Nanobody design against small ribosomal subunit protein eS24

The target is small ribosomal subunit protein eS24 from unclassified Candidatus Bathyarchaeota.

Target sequence: MDIEVLEEFYNPLLERREVRFQVKHPGSATPERFKVRQALREVFNVDLDRLFILRLVTKTGMNVSEGICHIYENPENVKYLVPRHIYVKNLPPEERAKLKEAR

Starting nanobody, numbered sequentially rather than by an antibody scheme: QVQLVETGGGLVQPGGSLKLSCAASGSSLRNYITGWYRQAPGKQRELVATMAFYYLEISEDSVKGRFTISRDNAKNTVYLQMNSLKPEDTAVYYCNAYDLLTGGKEYWGQGTQVTVSS

Computed backbone of the complex, before any changes:
Amino acid sequence: MDIEVLEEFYNPLLERREVRFQVKHPGSATPERFKVRQALREVFNVDLDRLFILRLVTKTGMNVSEGICHIYENPENVKYLVPRHIYVKNLPPEERAKLKEAR
Amino acid sequence: QVQLVETGGGLVQPGGSLKLSCAASGSSLRNYITGWYRQAPGKQRELVATMAFYYLEISEDSVKGRFTISRDNAKNTVYLQMNSLKPEDTAVYYCNAYDLLTGGKEYWGQGTQVTVSS
């Protein structure tokens, strides 16, 4: 898959980068969110504890997805600024399954 | 690759407290989802608490409000504070780490025995 950064805004009040991006995935279904998150980590050269995908939607035409991610300057702010439902969506599938099984 | 060593288990009376430690070496825990599991004799291993990115996830209702997971990245260590211990909490407690960079490699400690005498 190929990542293209479309826009980036730095939010100084929240100490985070707010990024709009595209994923090109010719001949493939929409990539799993955690796989896209790993690819974005390599693009931005940051650890995963700083990077969270808020939205990932496949565009009409089925070969391109568009998304929004936030990159936190200080990973300790994540627990105050990232809603739990976004955190859970950013987990690997195996870890999400563990939360369901533990009930 | 990470190695995990649990300490802090032991014998305690009902109502007592213990703090378990899981020291990691070989790799920084910043790239791992970490958790505590327990296994009582004759039972399946069950999730007690998990933590990634400073979020606390406690999945078993019987430990909510009594057990707290925490992590100190500078010491590369995960903790489980256990309060108001009950005989039902008697088990071997295991530390777990899930590798976020490779997506699927899991590492386990050797376990530490916690015994709550009635």

All structures and outcomes here are computed predictions about the interface, and none has been checked by experiment.

The first candidate makes F53Y and E57S in the binder's CDR2, and the predicted effect is negative. In the starting design, F53 lies against target R37, L48, D49, F52 and Y87, while binder E57 forms a salt bridge with target R84. Serine cannot keep that charge pair, a plausible cost, although the variant has no dependable pose to confirm it.

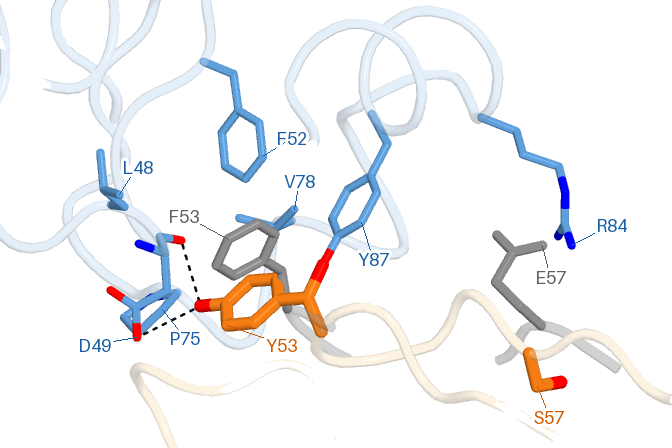
F53Y and E57S near target L48, D49, F52, R84 and Y87, with old side chains in gray, new ones in orange and target residues in blue. The close-ups each come from a single predicted structure, whose polar contacts are dashed; a bond that most other predictions lack is treated as absent in the text.

Next, R30Y in CDR1 and G104R in CDR3 have a strongly negative predicted effect. Tyrosine gives up the salt bridges from binder R30 to target D47 and D49, and arginine adds bulk where binder G104 only grazes target E94. The new contacts are uncertain, and either edit could be responsible.

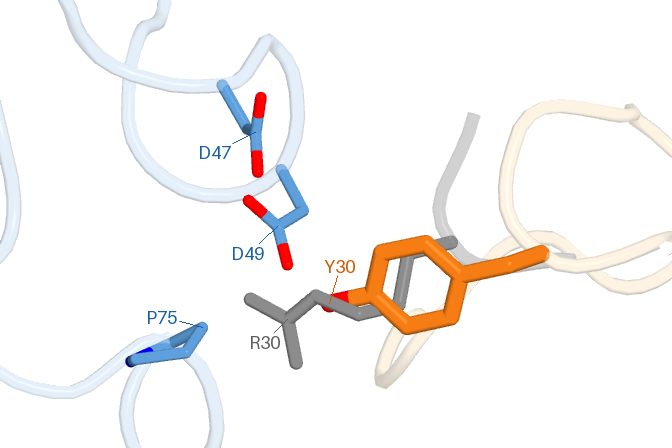
R30Y beside target D47, D49 and P75.

For Y98L with G104K, both in CDR3, the predicted effect is strongly negative. Binder Y98 rests on target P92, E94 and E95 and makes a hydrogen bond to E94 that leucine cannot. The loop may also need glycine's flexibility at 104, but the variant cannot be placed reliably.

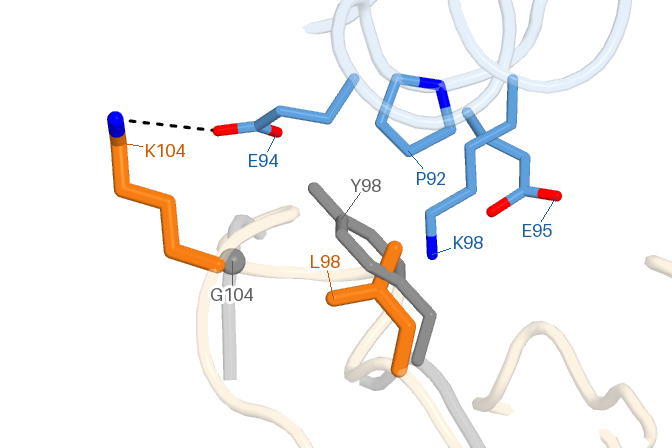
Y98L and G104K with target P92, E94, E95 and K98.

Pairing I33E in CDR1 with A52V in CDR2 gives a large negative predicted effect. Binder I33 sits against target P92 and E95, and binder A52 against target Y87. Glutamate would replace a nonpolar contact with a negative charge near target E95, which may be why no clear pose emerges.

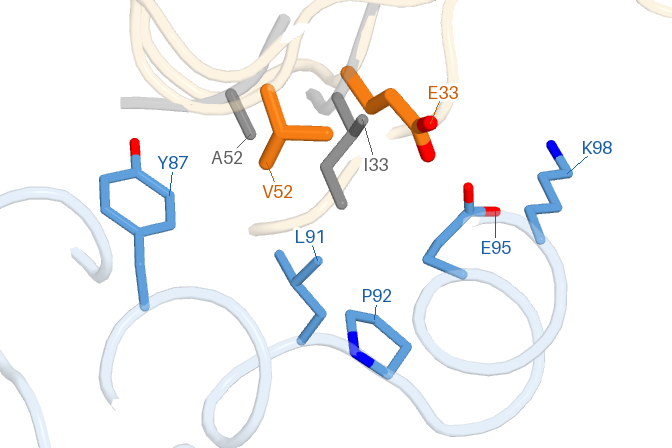
I33E and A52V among target Y87, L91, P92 and E95.

The CDR2 edits F53W and Y55F are strongly negative in predicted effect. Binder Y55 hydrogen bonds to the target backbone at V78 and V82, and phenylalanine lacks its hydroxyl. Tryptophan may also crowd target L48, D49 and F52. With the pose unresolved, both explanations are inferences.

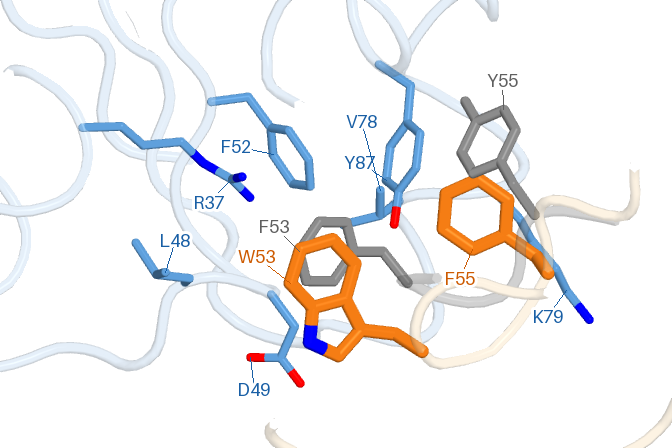
F53W and Y55F near target L48, D49, F52, V78 and Y87.

With A52V and Y98R, the predicted effect is negative, so the starting design remains the best design so far. Valine adds volume beside target Y87, and arginine replaces the ring lying on target P92, E94 and E95. No trustworthy placement shows what these side chains do instead.

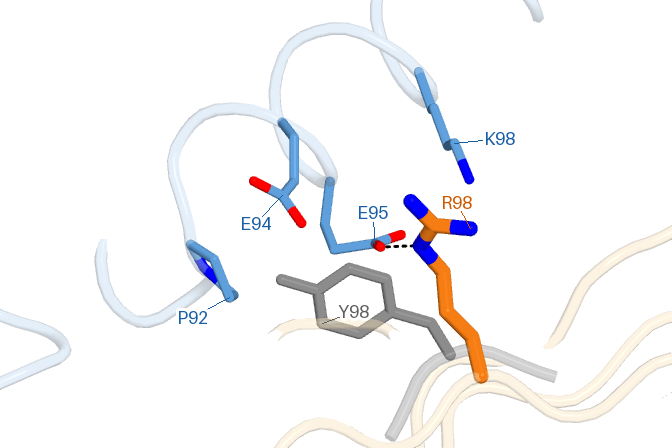
Y98R alongside target P92, E94, E95 and K98.

The next candidate combines F53Y with L101I in CDR3, and the predicted effect is positive. Binder Y53 keeps most of the phenylalanine's contacts, leaving target Y87 but adding a hydrogen bond to target R37. Binder I101, like the leucine, touches target R41 and hydrogen bonds through its backbone to target Q38. Binder framework residue L47 also gains contact with target K98. The added hydrogen bond may help, though neither edit is isolated. Both are carried forward.

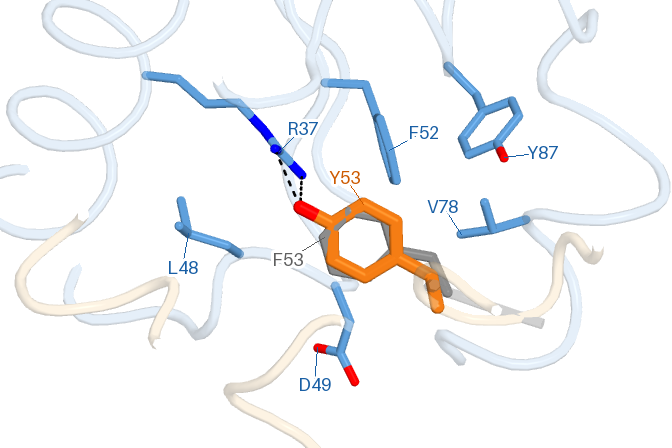
F53Y surrounded by target R37, L48, D49, F52 and Y87.

Against this new best design so far, I33E and A52I have a strongly negative predicted effect. Position 52 grows beside target Y87, and an acid again replaces the isoleucine next to target E95. The pose is uncertain, but I33E is common to this setback and an earlier one, suggesting charge repulsion or lost packing.

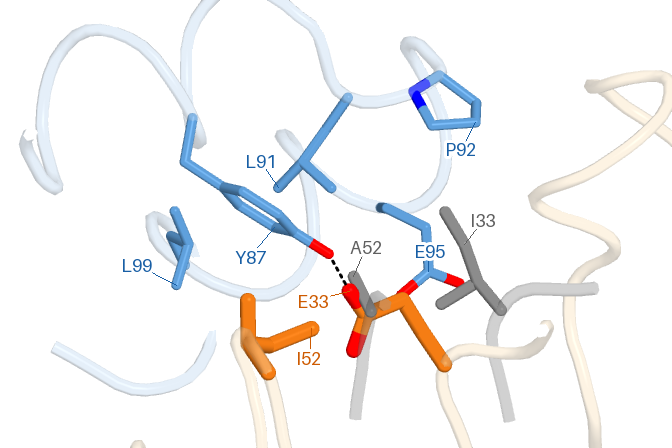
I33E and A52I with target Y87, L91, P92, E95 and L99.

The predicted effect of I33G with I101V is strongly negative. Glycine removes the side chain that meets target P92 and E95, while valine shortens the one against target R41. Reduced nonpolar contact is a reasonable guess in the absence of a dependable structure.

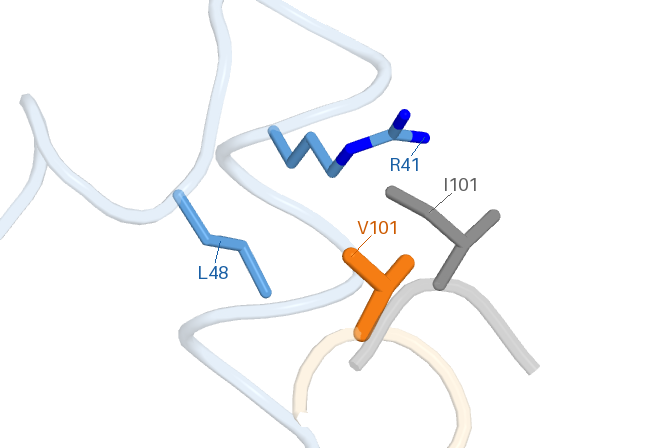
I101V next to target R41 and L48.

Within CDR1, N31R and I33P produce a large negative predicted effect. Binder N31 only brushes target D47, and the model does not settle whether arginine could pair with that acid. Proline alters the contact with target P92 and E95 and restricts the backbone, possibly distorting the loop.

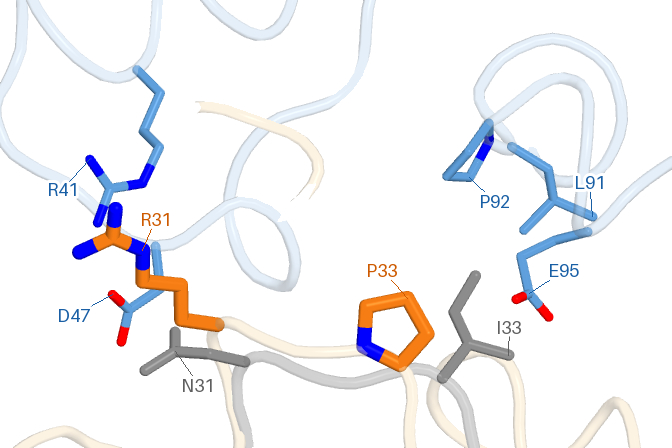
N31R and I33P near target R41, D47, P92 and E95.

Another candidate carries S28R, I33E and Y98R, and its predicted effect is strongly negative. Binder S28, in CDR1, has no lasting target contact to lose. Binder I33 and Y98 both cover target P92 and E95, so charging both may disrupt that patch, though the resulting arrangement is unclear.

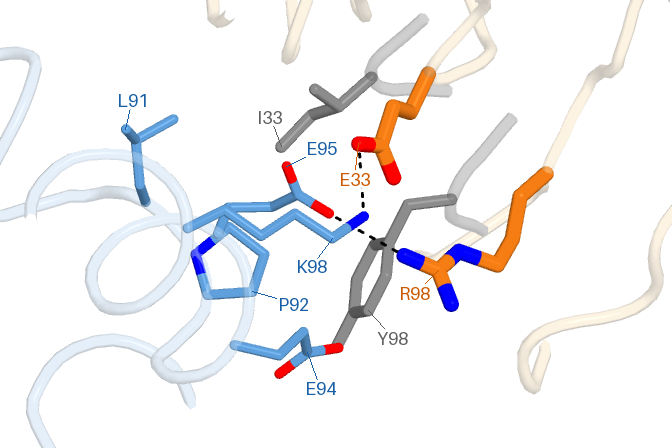
I33E and Y98R beside target L91, P92, E94, E95 and K98.

For Y54R in CDR2 together with Y98L, the predicted effect is also strongly negative. Binder Y54 lies along target P75, E76 and K79, where arginine would meet both an acid and a base. Leucine forfeits the hydrogen bond to target E94. There is no reliable pose to separate these possible costs.

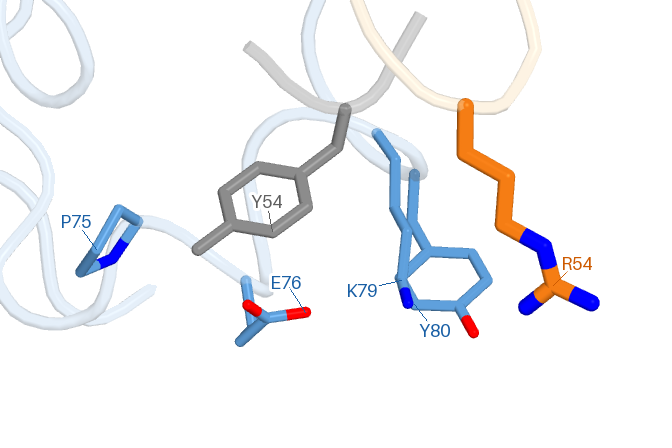
Y54R with target P75, E76, K79 and Y80.

Together, R30K, Y54F and the CDR3 edit N96D have a negative predicted effect. Lysine keeps the charge at binder position 30 but loses the salt bridges to target D47 and D49. Binder F54 leaves target P75, E76 and K79 and merely skims D49, while binder Y55 loses its hold on target V78. Binder D96 pairs with target K98 but sits close to the like-charged target E95. The losses appear to outweigh the gains.

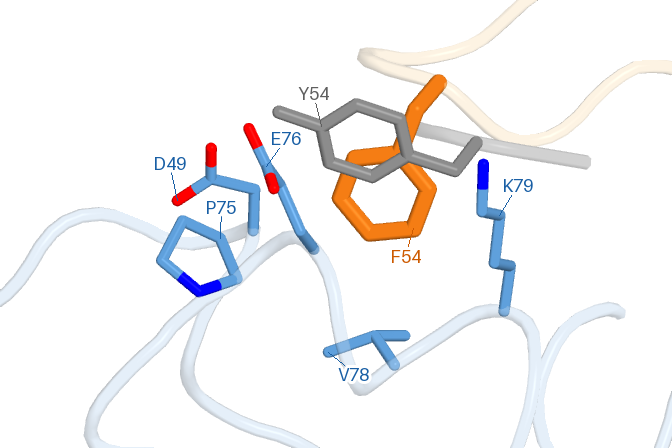
Y54F near target D49, P75, E76, V78 and K79.

The combination of R30G, A52I and Y98R has a positive predicted effect. The binder shifts on the target. Its G30 trades the arginine's salt bridges for a backbone-to-backbone hydrogen bond with target D49, and binder S28 and N31 now hydrogen bond to target D47. Binder I52 reaches beyond target Y87 to the nonpolar L91 and L99.

Binder R98 exchanges the hydrogen bond to target E94 for a salt bridge with E95, despite lying near target K98. Meanwhile, binder I33 leaves target P92 and binder Y37 leaves target K98. A52I and Y98R each appeared in rejected candidates, so their value probably depends on the accompanying edits. All three are kept.

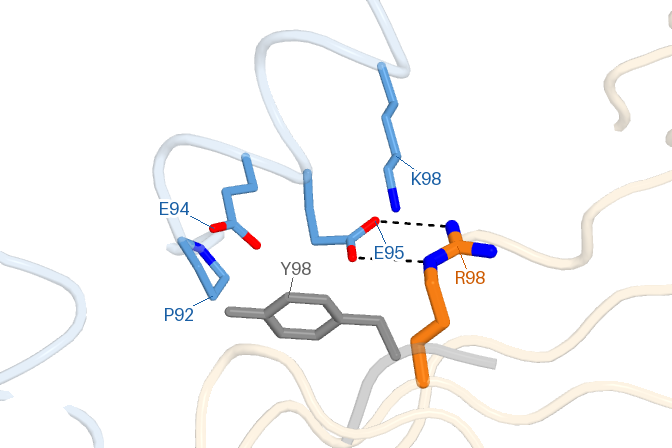
Y98R among target P92, E94, E95 and K98.

Adding S28D and G30D gives a strongly negative predicted effect. In the best design so far, these CDR1 positions hydrogen bond to target D47 and D49, respectively. Aspartates would set acid against acid, so repulsion is a likely explanation, although the variant's own pose is unresolved.

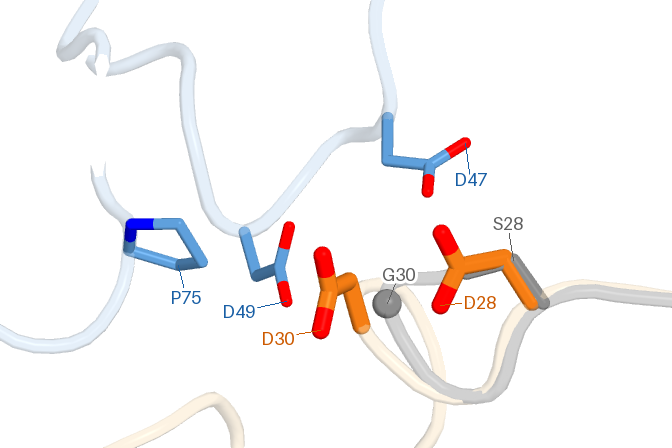
S28D and G30D, laid onto the earlier design's pose, near target D47, D49 and P75.

With L56A in CDR2 and G103I in CDR3, the predicted effect is positive. Binder G103 hardly reaches target E94, whereas isoleucine settles against the ring of target P92. Binder position 56 makes no steady target contact before or after, but nearby Y54 gains a hydrogen bond to target D49 and packing against D49 and V78. The new nonpolar contact may help, and an indirect role for L56A is possible. Both edits go forward.

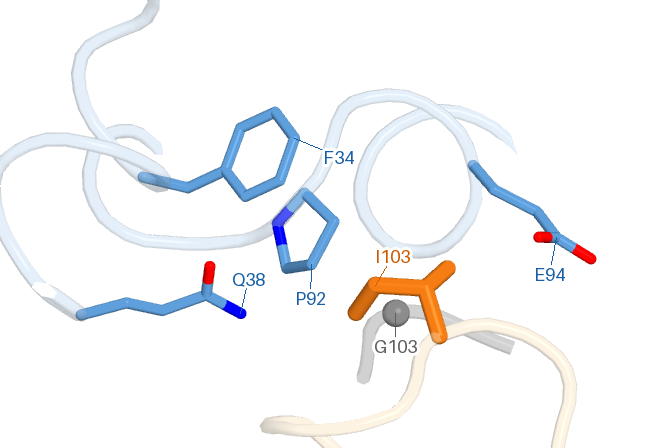
G103I beside target F34, Q38, P92 and E94.

A candidate with Y53A and I103L has a positive predicted effect. Binder A53 still touches target D49 and Y87 but gives up R37, F52 and L91, including the hydrogen bond to R37. Binder L103 keeps target P92 and adds F34, a suitable partner for leucine. Elsewhere, binder E57 gains a salt bridge to target R103, binder L100 reaches target L48, and binder Y54 loses its hydrogen bond to target D49. A smaller residue at 53 may let the loops reseat, but the contributions cannot be separated. Both edits are retained.

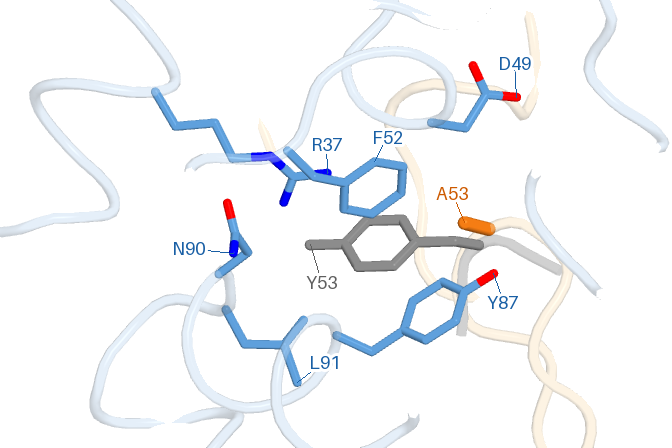
Y53A with target R37, D49, F52, Y87 and L91.

This last candidate is the best overall, with a strongly positive predicted effect relative to the start. It carries R30G, A52I, F53A, L56A, Y98R, L101I and G103L.

Final sequence: QVQLVETGGGLVQPGGSLKLSCAASGSSLGNYITGWYRQAPGKQRELVATMIAYYAEISEDSVKGRFTISRDNAKNTVYLQMNSLKPEDTAVYYCNARDLITLGKEYWGQGTQVTVSS

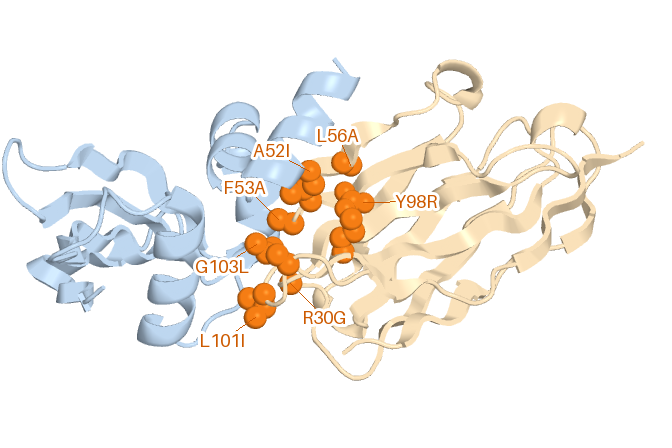
The whole final complex, with the target in pale blue, the binder in pale orange and side chains that differ from the start as orange spheres.

Against this target, the predictions favor aliphatic side chains on the nonpolar patches. Binder I33 and I52 meet target L91, with I52 extending to L99. Binder L100 and L103 cover target F34 and P92, binder I101 lies against target R41 and L48, and the binder backbone at 100 and 101 hydrogen bonds to target Q38. In CDR2, alanine suffices at 53 in the final setting, while tyrosines at 54 and 55 span target P75, V78, K79, R84 and Y87.

Around target D47 and D49, the favored arrangement is small, neutral binder residues (S28, G30 and N31) making hydrogen bonds, with binder framework R71 supplying a salt bridge to D49. Complementary charges also pair binder E57 with target R84 and R103, and binder R98 with target E95.

The predictions argue against acids at binder positions 28 and 30, against glutamate, glycine or proline at 33, and against long basic residues at 104. Candidates replacing binder Y54, Y55 or E57 also fare worse. Every candidate combines edits, so these preferences are inferred from combinations and may change with the pose.